# Editing a Minibinder Against a Helix-Turn-Helix Regulator

The target is a helix-turn-helix transcriptional regulator from Bacillaceae, a family of proteins that typically bind DNA. The binder is a 76-residue minibinder. Every structure and effect below is computed; none has been tested at the bench.

Target sequence: MNSELFRFIRVSRRLTQREYAKMLVVSHGLVAQIEAGFKPLTSRTAEKVRLAFDLTDEELAEIKRVLKVVYTKAD

Starting design: SRREEIIRSLSALARVGGQDPDNPLLKRAFALASSDDDGAATDRPFDALKAEVERSPPGDPFARILLILARRLKQQ

A model of the two together, with the target as the first chain:
């Protein structure tokens, strides 16, 4: 999972960064810094996302591929 | 096939993005991807999807991705 997918999950579910942080049990500042690219998304935080939303690695890998296609076409 | 890839992508988008399966935007995208060539009328379903995307909140990545995938179907 990368920061683009981390943000995609939040925005598409219509969550504020504060709401997202609460659901993940992390600080609001950590969410903001990950999405801004100032901090890496750790495997621990990625696991919190998967558990909070009951997502599988397979589903997340599929969306990573889709997002790659979207950005390539935009160029 | 490209249709099968797009259907799989739409299913993953709905699940990961937490979309209601009854979301009209999602239903329009699935209908377009699942249809055989209906002859002359594929442009109307695409235009309906595009209009629904334009009614979505600005910067909605779900709506943007759906429109991009739908354009790939028209270009096949």
């Amino acid at each position: 999972m990368n920061s683009e997918l981390f943000r995609f999950i939040r925005v598409s579910r219509r969550l504020t960064q504060r709401e997202y942080a609460k659901m993940l049990v992390v600080s609001h500042g950590l969410v903001a810094q990950i999405e801004a690219g100032f901090k890496p998304l750790t495997s621990r935080t990625a696991e919190k996302v998967r558990l909070a939303f009951d997502l599988t690695d397979e589903e997340l890998a599929e969306i990573k591929r889709v997002l790659k296609v979207v950005y390539t076409k935009a160029d | 096939s490209r249709r099968e890839e797009i259907i799989r992508s739409l299913s993953a988008l709905a699940r990961v993005g937490g979309q209601d399966p009854d979301n009209p935007l999602l239903k329009r995208a699935f209908a377009l991807a699942s249809s055989d060539d209906d002859g002359a009328a594929t442009d109307r379903p695409f235009d309906a999807l595009k209009a629904e995307v334009e009614r979505s909140p600005p910067g909605d990545p779900f709506a943007r991705i759906l429109l991009i995938l739908a354009r790939r179907l028209k270009q096949q």

The starting design meets the target mainly through its first and fourth helices. On helix 1, the binder's L13 and V16 rest against a greasy patch that includes the target's F8 and I63. Around them, S9 hydrogen-bonds to the target's E62 and R65, while R15 forms salt bridges with D54 and E59. On helix 4, the binder's P61, I65 and I68 cover the target's F8, V11 and V70. In the loop after helix 1, Q19 hydrogen-bonds to the backbone of the target's S12.

Each variant is compared with the parent, the best design so far, and replaces it only if predicted to be better.

## S9M, V16M and G17W

These three edits all fall on the binder's helix 1. Predicted affinity is lower, and the parent stays. In the parent, S9 hydrogen-bonds to the target's E62 and R65, and V16 nestles among F8, I9, L55 and I63. The variant's placement is too uncertain to read new contacts. Methionine cannot replace serine's hydrogen bonds, which may be part of the loss, but the edits are not separated.

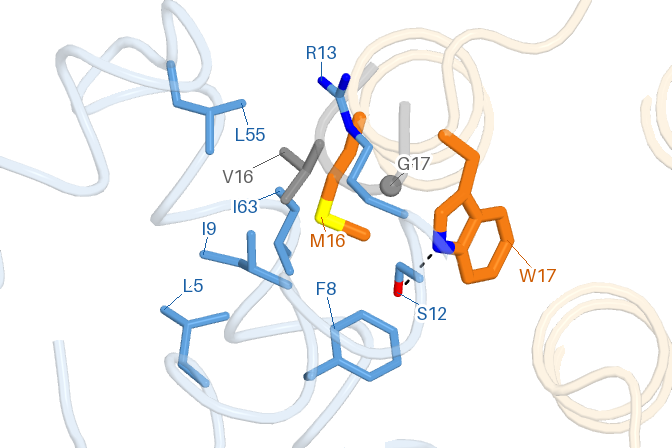
V16M and G17W, with the old side chains in gray, the new ones in orange and target residues including F8, I9, R13 and I63 in blue. The close-ups each come from a single predicted structure, whose polar contacts are dashed; the text follows the consensus of the predictions, so the two can differ.

## R15T, V16I and I65F

Two edits are on helix 1 and one is on helix 4. The combination is predicted to be strongly damaging, so the parent is kept. R15 had paired with the target's acidic D54 and E59; threonine has no charge to offer them. That is a likely contributor, though V16I and I65F also alter residues that touch the target's F8, and the model settles on no reliable pose.

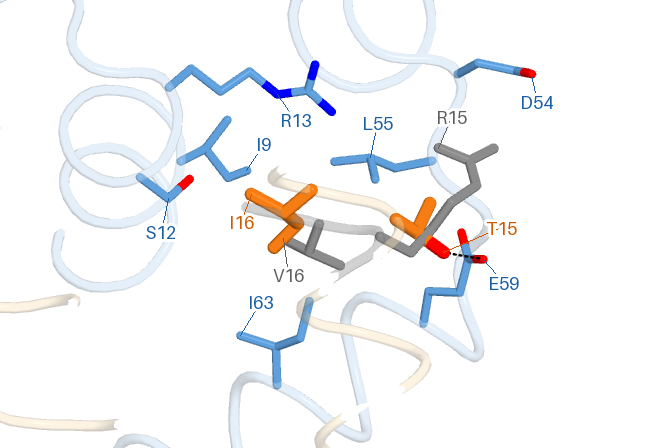
V16I and R15T beside the target's I9, R13, D54, L55 and E59.

## E5R and L13K

Both edits place a positive charge on helix 1. The variant comes out far behind in the prediction, and the parent is unchanged. E5 sits only at the fringe of the target's E62, but L13 lies against F8 and I63. Putting lysine's charge against those greasy residues is probably costly. With no dependable pose, the share due to E5R stays open.

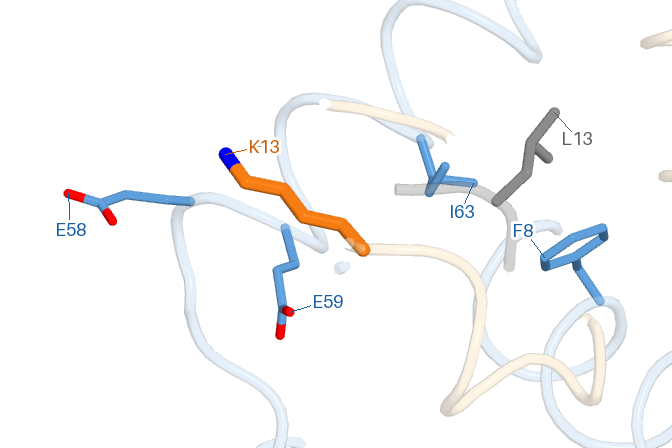
L13K laid onto the earlier design's pose, near the target's F8, E59 and I63.

## V16K and I65R

Here helix 1 and helix 4 each exchange a greasy side chain for a charged one. Predicted affinity is far lower; the parent holds. V16 had touched the target's F8, I9, L55, L60 and I63, and I65 had touched F8, L67 and V70. Burying charge among such neighbors is presumably unfavorable, although the pair is tried only together and its pose is unclear.

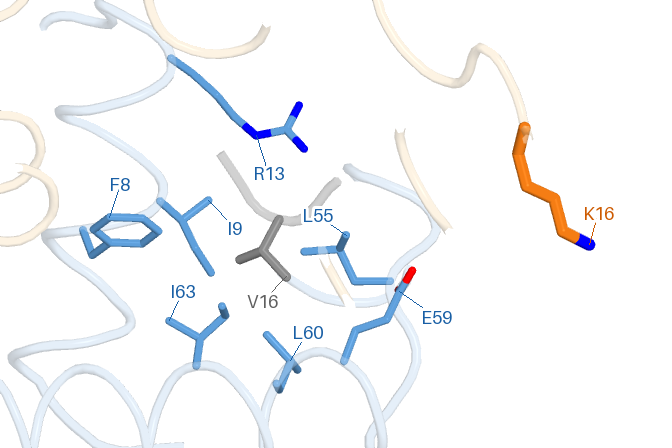
V16K laid onto the earlier design's pose, among the target's F8, I9, L55, E59 and I63.

## G18I and I68V

G18 is in the loop after helix 1, and I68 is on helix 4. This variant falls behind in the prediction, leaving the parent in place. G18 only grazes the target's R13, while I68 rests on V70. Isoleucine is much bulkier than glycine and may crowd the loop; valine is merely a little smaller than isoleucine. The uncertain pose cannot say which edit matters more.

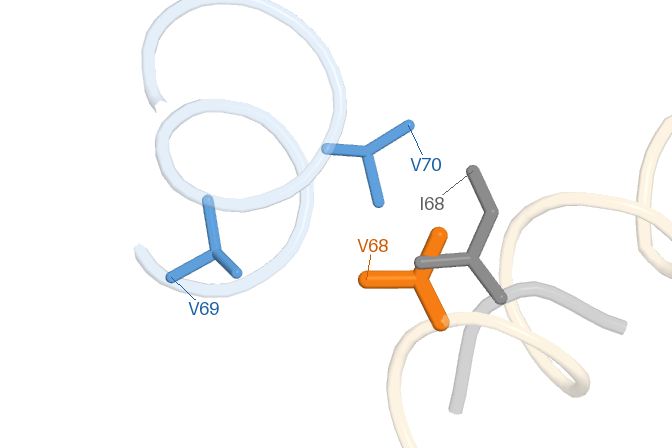
I68V beside the target's V69 and V70.

## G17S and Q19R

These edits sit at the end of helix 1 and in the loop that follows. Predicted affinity is higher, and this variant becomes the parent. S17 remains at the edge of the target's S12 and R13, much as G17 was. R19 keeps the side-chain hydrogen bond to the backbone of S12, but now lies near the like-charged R14. Elsewhere, the binder's R15 loses its salt bridge with D54. These contacts do not explain the gain.

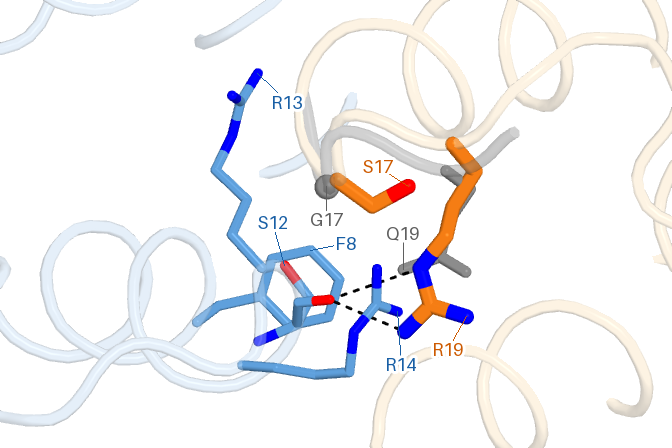
Q19R and G17S near the target's S12, R13 and R14.

## R15K, S17G and P61F

Two helix 1 edits join one at the start of helix 4. The variant comes out behind in the prediction, so the parent remains. K15 keeps the salt bridge with the target's E59 and the hydrogen bond to the backbone of D54, and adds contact with L55. F61 still covers F8 and V11, as P61 did. Elsewhere, V16 loses its contact with E59 and I65 its contact with L67. Those losses may weigh against the gains, but the contacts give no clear reason.

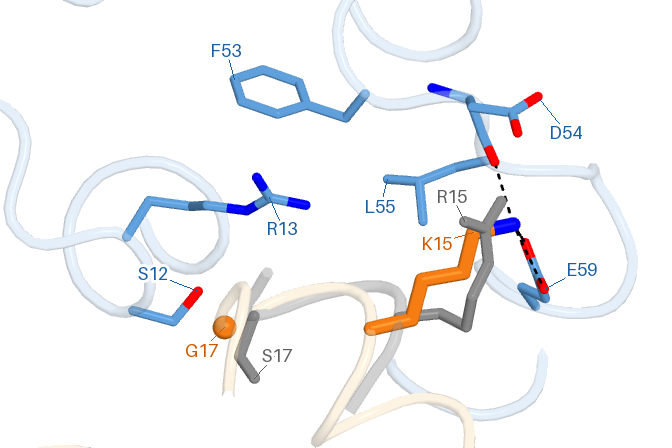
R15K and S17G near the target's R13, D54, L55 and E59.

## L13I and L69F

One edit is on helix 1, the other on helix 4. Together they are predicted to be damaging, and the parent stands. L13 touches both F8 and I63 of the target; I13 keeps only I63. F69 still meets V66, as L69 did. The lost F8 contact is a plausible cause, suggesting that side-chain shape matters here as well as greasiness, but L69F is not ruled out.

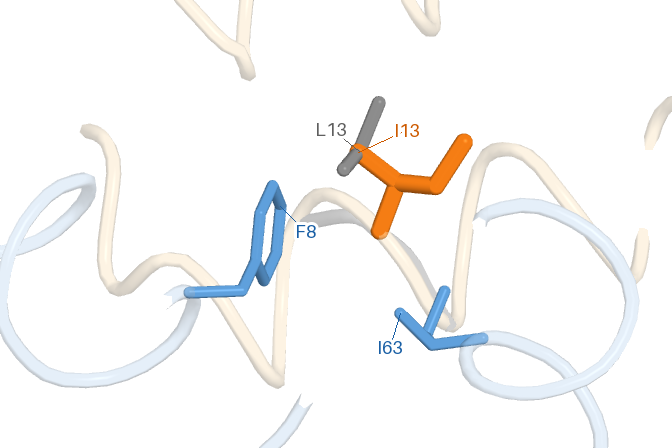
L13I beside the target's F8 and I63.

## S17I and F62W

This variant enlarges one side chain on each of helices 1 and 4. Its predicted affinity is far lower, and the parent is retained. S17 lies at the margin of the target's S12 and R13, and F62 only brushes F8. Extra bulk may fit poorly at one or both places, but no trustworthy pose shows where.

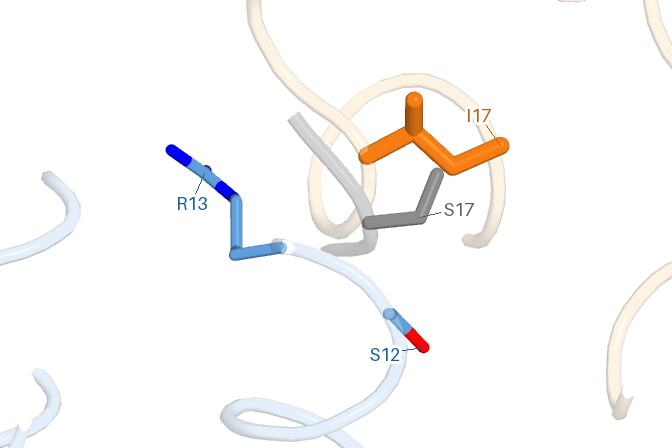
S17I near the target's S12 and R13.

## R8H and S17W

Both edits are on helix 1. They are predicted to be very damaging together, and the parent does not change. R8 had formed a salt bridge with the target's E62; histidine, often neutral, is a less dependable partner for an acid. S17W also puts a large ring where serine made only slight contact with S12 and R13. The pose is unresolved, so the blame cannot be divided.

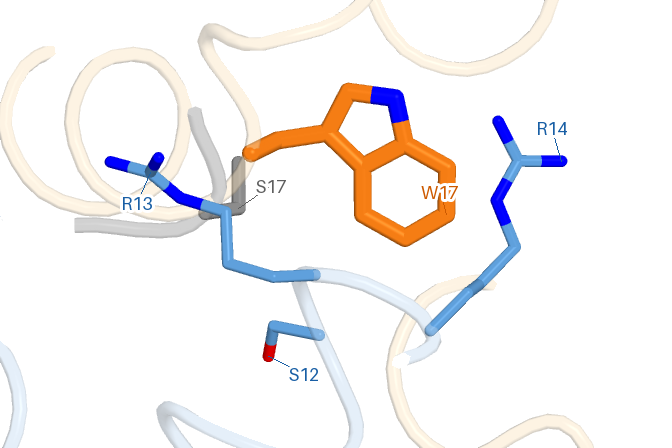
S17W near the target's S12, R13 and R14.

## S9E and V16E

Two helix 1 residues become acidic. The variant trails the parent by a wide margin in the prediction and is set aside. S9 had contacted the target's E62 and R65, and V16 had sat among F8, I9 and I63, close to E59. New negative charges near the target's own acids would likely repel them. The modelled pose is not firm enough to confirm this.

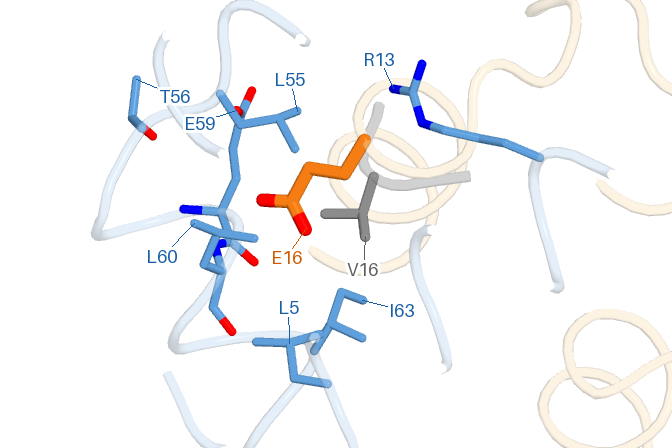
V16E laid onto the earlier design's pose, near the target's R13, L55, E59 and I63.

## S9N, R15Y and P61V

Helix 1 carries two of these edits and helix 4 the third. Predicted affinity drops far below the parent's, which is carried forward. R15 had a salt bridge with the target's E59, and tyrosine gives up that positive charge, a probable weakness. S9 had bonded to E62 and R65, and P61 had covered F8 and V11. Without a settled pose, their effects cannot be disentangled.

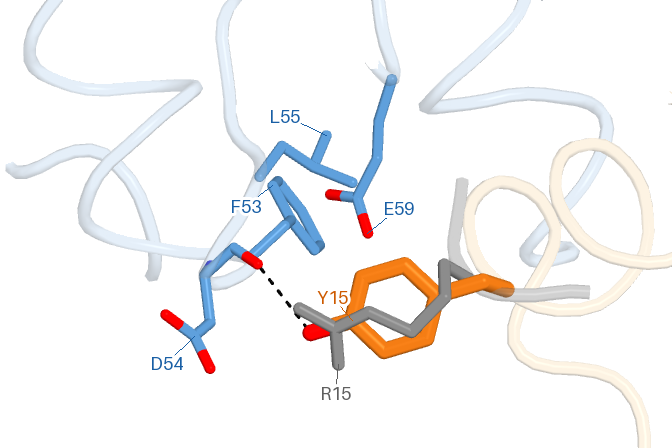
R15Y beside the target's F53, D54, L55 and E59.

## S17G, P57S and P61F

These edits touch helix 1, the loop before helix 4, and the start of helix 4. The variant comes out ahead in the prediction and becomes the new parent. F61 keeps the target's F8 and V11 and adds S12, while S57 has no lasting contact. S9 loses its hydrogen bond to E62. A broad aromatic ring may suit the greasy patch, yet S17G and P61F fell behind when combined with R15K, so neither earns the credit alone.

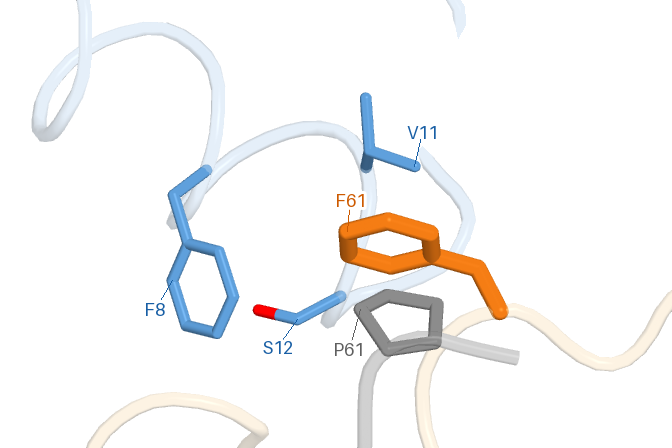
P61F near the target's F8, V11 and S12.

## F61E and I65T

Both edits make helix 4 more polar. Predicted affinity is lower, and the parent stays. E61 still touches the target's F8 and V11 but loses S12; T65 keeps F8 but loses V70. Trading greasy side chains for a charged and a polar one probably weakens this patch, even though S9 regains its hydrogen bond to E62.

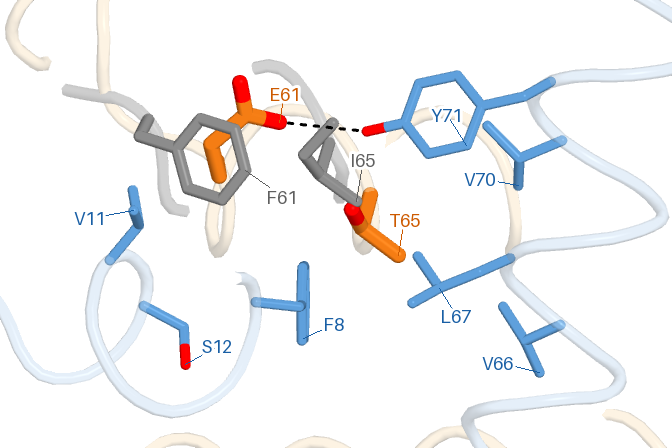
F61E and I65T near the target's F8, V11, S12 and V70.

## I68W and R72H

Both edits lie toward the far end of helix 4. They are predicted to be highly damaging, and the parent is kept. W68 holds on to the target's V70 and adds K73. R72, however, had made side-chain hydrogen bonds to the backbone of V69, V70 and T72, and H72 makes none of them. That loss is the likeliest reason visible, though I68W may contribute.

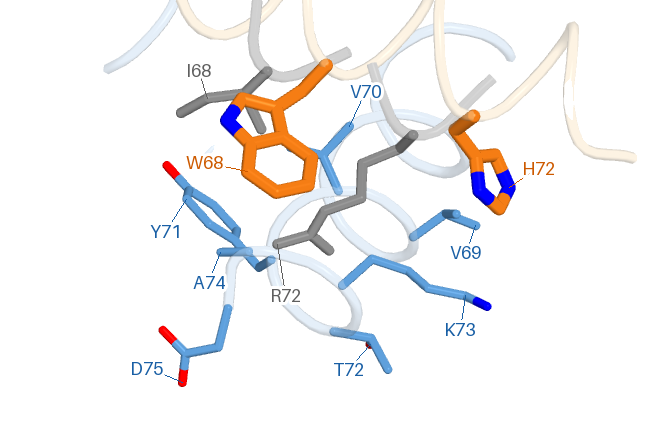
R72H and I68W near the target's V69, V70, T72 and K73.

## R15K and I68T

One edit is on helix 1 and one on helix 4. Predicted affinity is higher, and the variant replaces the parent. K15 retains the salt bridge with the target's E59 and the hydrogen bond to the backbone of D54, while adding L55. T68 still touches V70, and S9 recovers its hydrogen bond to E62. Lysine's preserved charge fits these contacts, but the gain belongs to the pair.

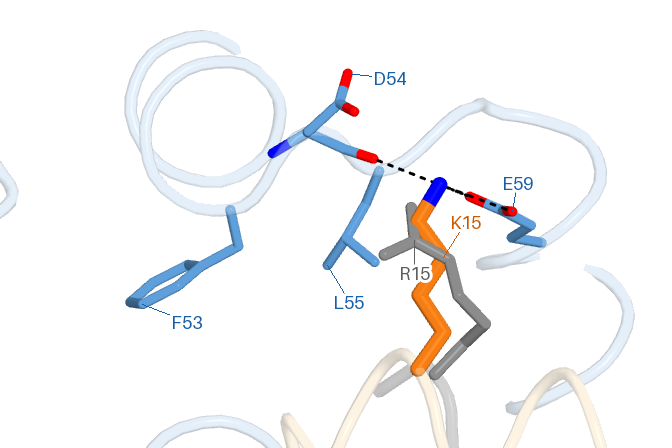
R15K beside the target's F53, D54, L55 and E59.

## The final design

The last variant is the overall best, with predicted affinity far higher than the starting design's. It differs by R15K, Q19R, P57S, P61F and I68T; position 17 is glycine again.

Final design: SRREEIIRSLSALAKVGGRDPDNPLLKRAFALASSDDDGAATDRPFDALKAEVERSSPGDFFARILLTLARRLKQQ

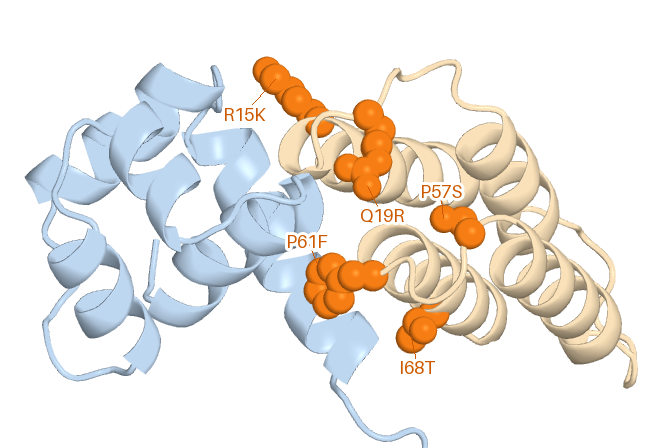
The whole final complex, with the target in pale blue, the binder in pale orange and the side chains that differ from the start as orange spheres.

## What this target wants from a binder

The predictions favor a greasy core on the binder's helix 1. L13 and V16 serve the target's F8 and I63 region, and every replacement tried at either position belongs to a losing combination, including the greasy ones. On helix 4, I65 likewise has no successful substitute, while F61 is part of the best design, covering F8, V11 and S12.

Around that core, charge and hydrogen bonding matter. Position 15 appears to want a positive side chain facing E59: lysine is tolerated in one setting and not in another, while threonine and tyrosine appear only in large losses. Keeping R8 near E62, S9 near E62 and R65, and R72 at the backbone of V69, V70 and T72 also looks prudent, though no edit there was tested alone.

Some positions are more forgiving. Position 17 accepts glycine or serine, but isoleucine and tryptophan occur only in losing variants. Position 68 accepts threonine in the final pair, so it need not be greasy. R19 also belongs to the final design, for reasons its contacts leave unclear.

What the predictions advise against is charge buried beside F8 and I63, new acids near E59 and E62, and bulk at position 17. Because the edits came in groups, these are well-supported suspicions rather than isolated effects.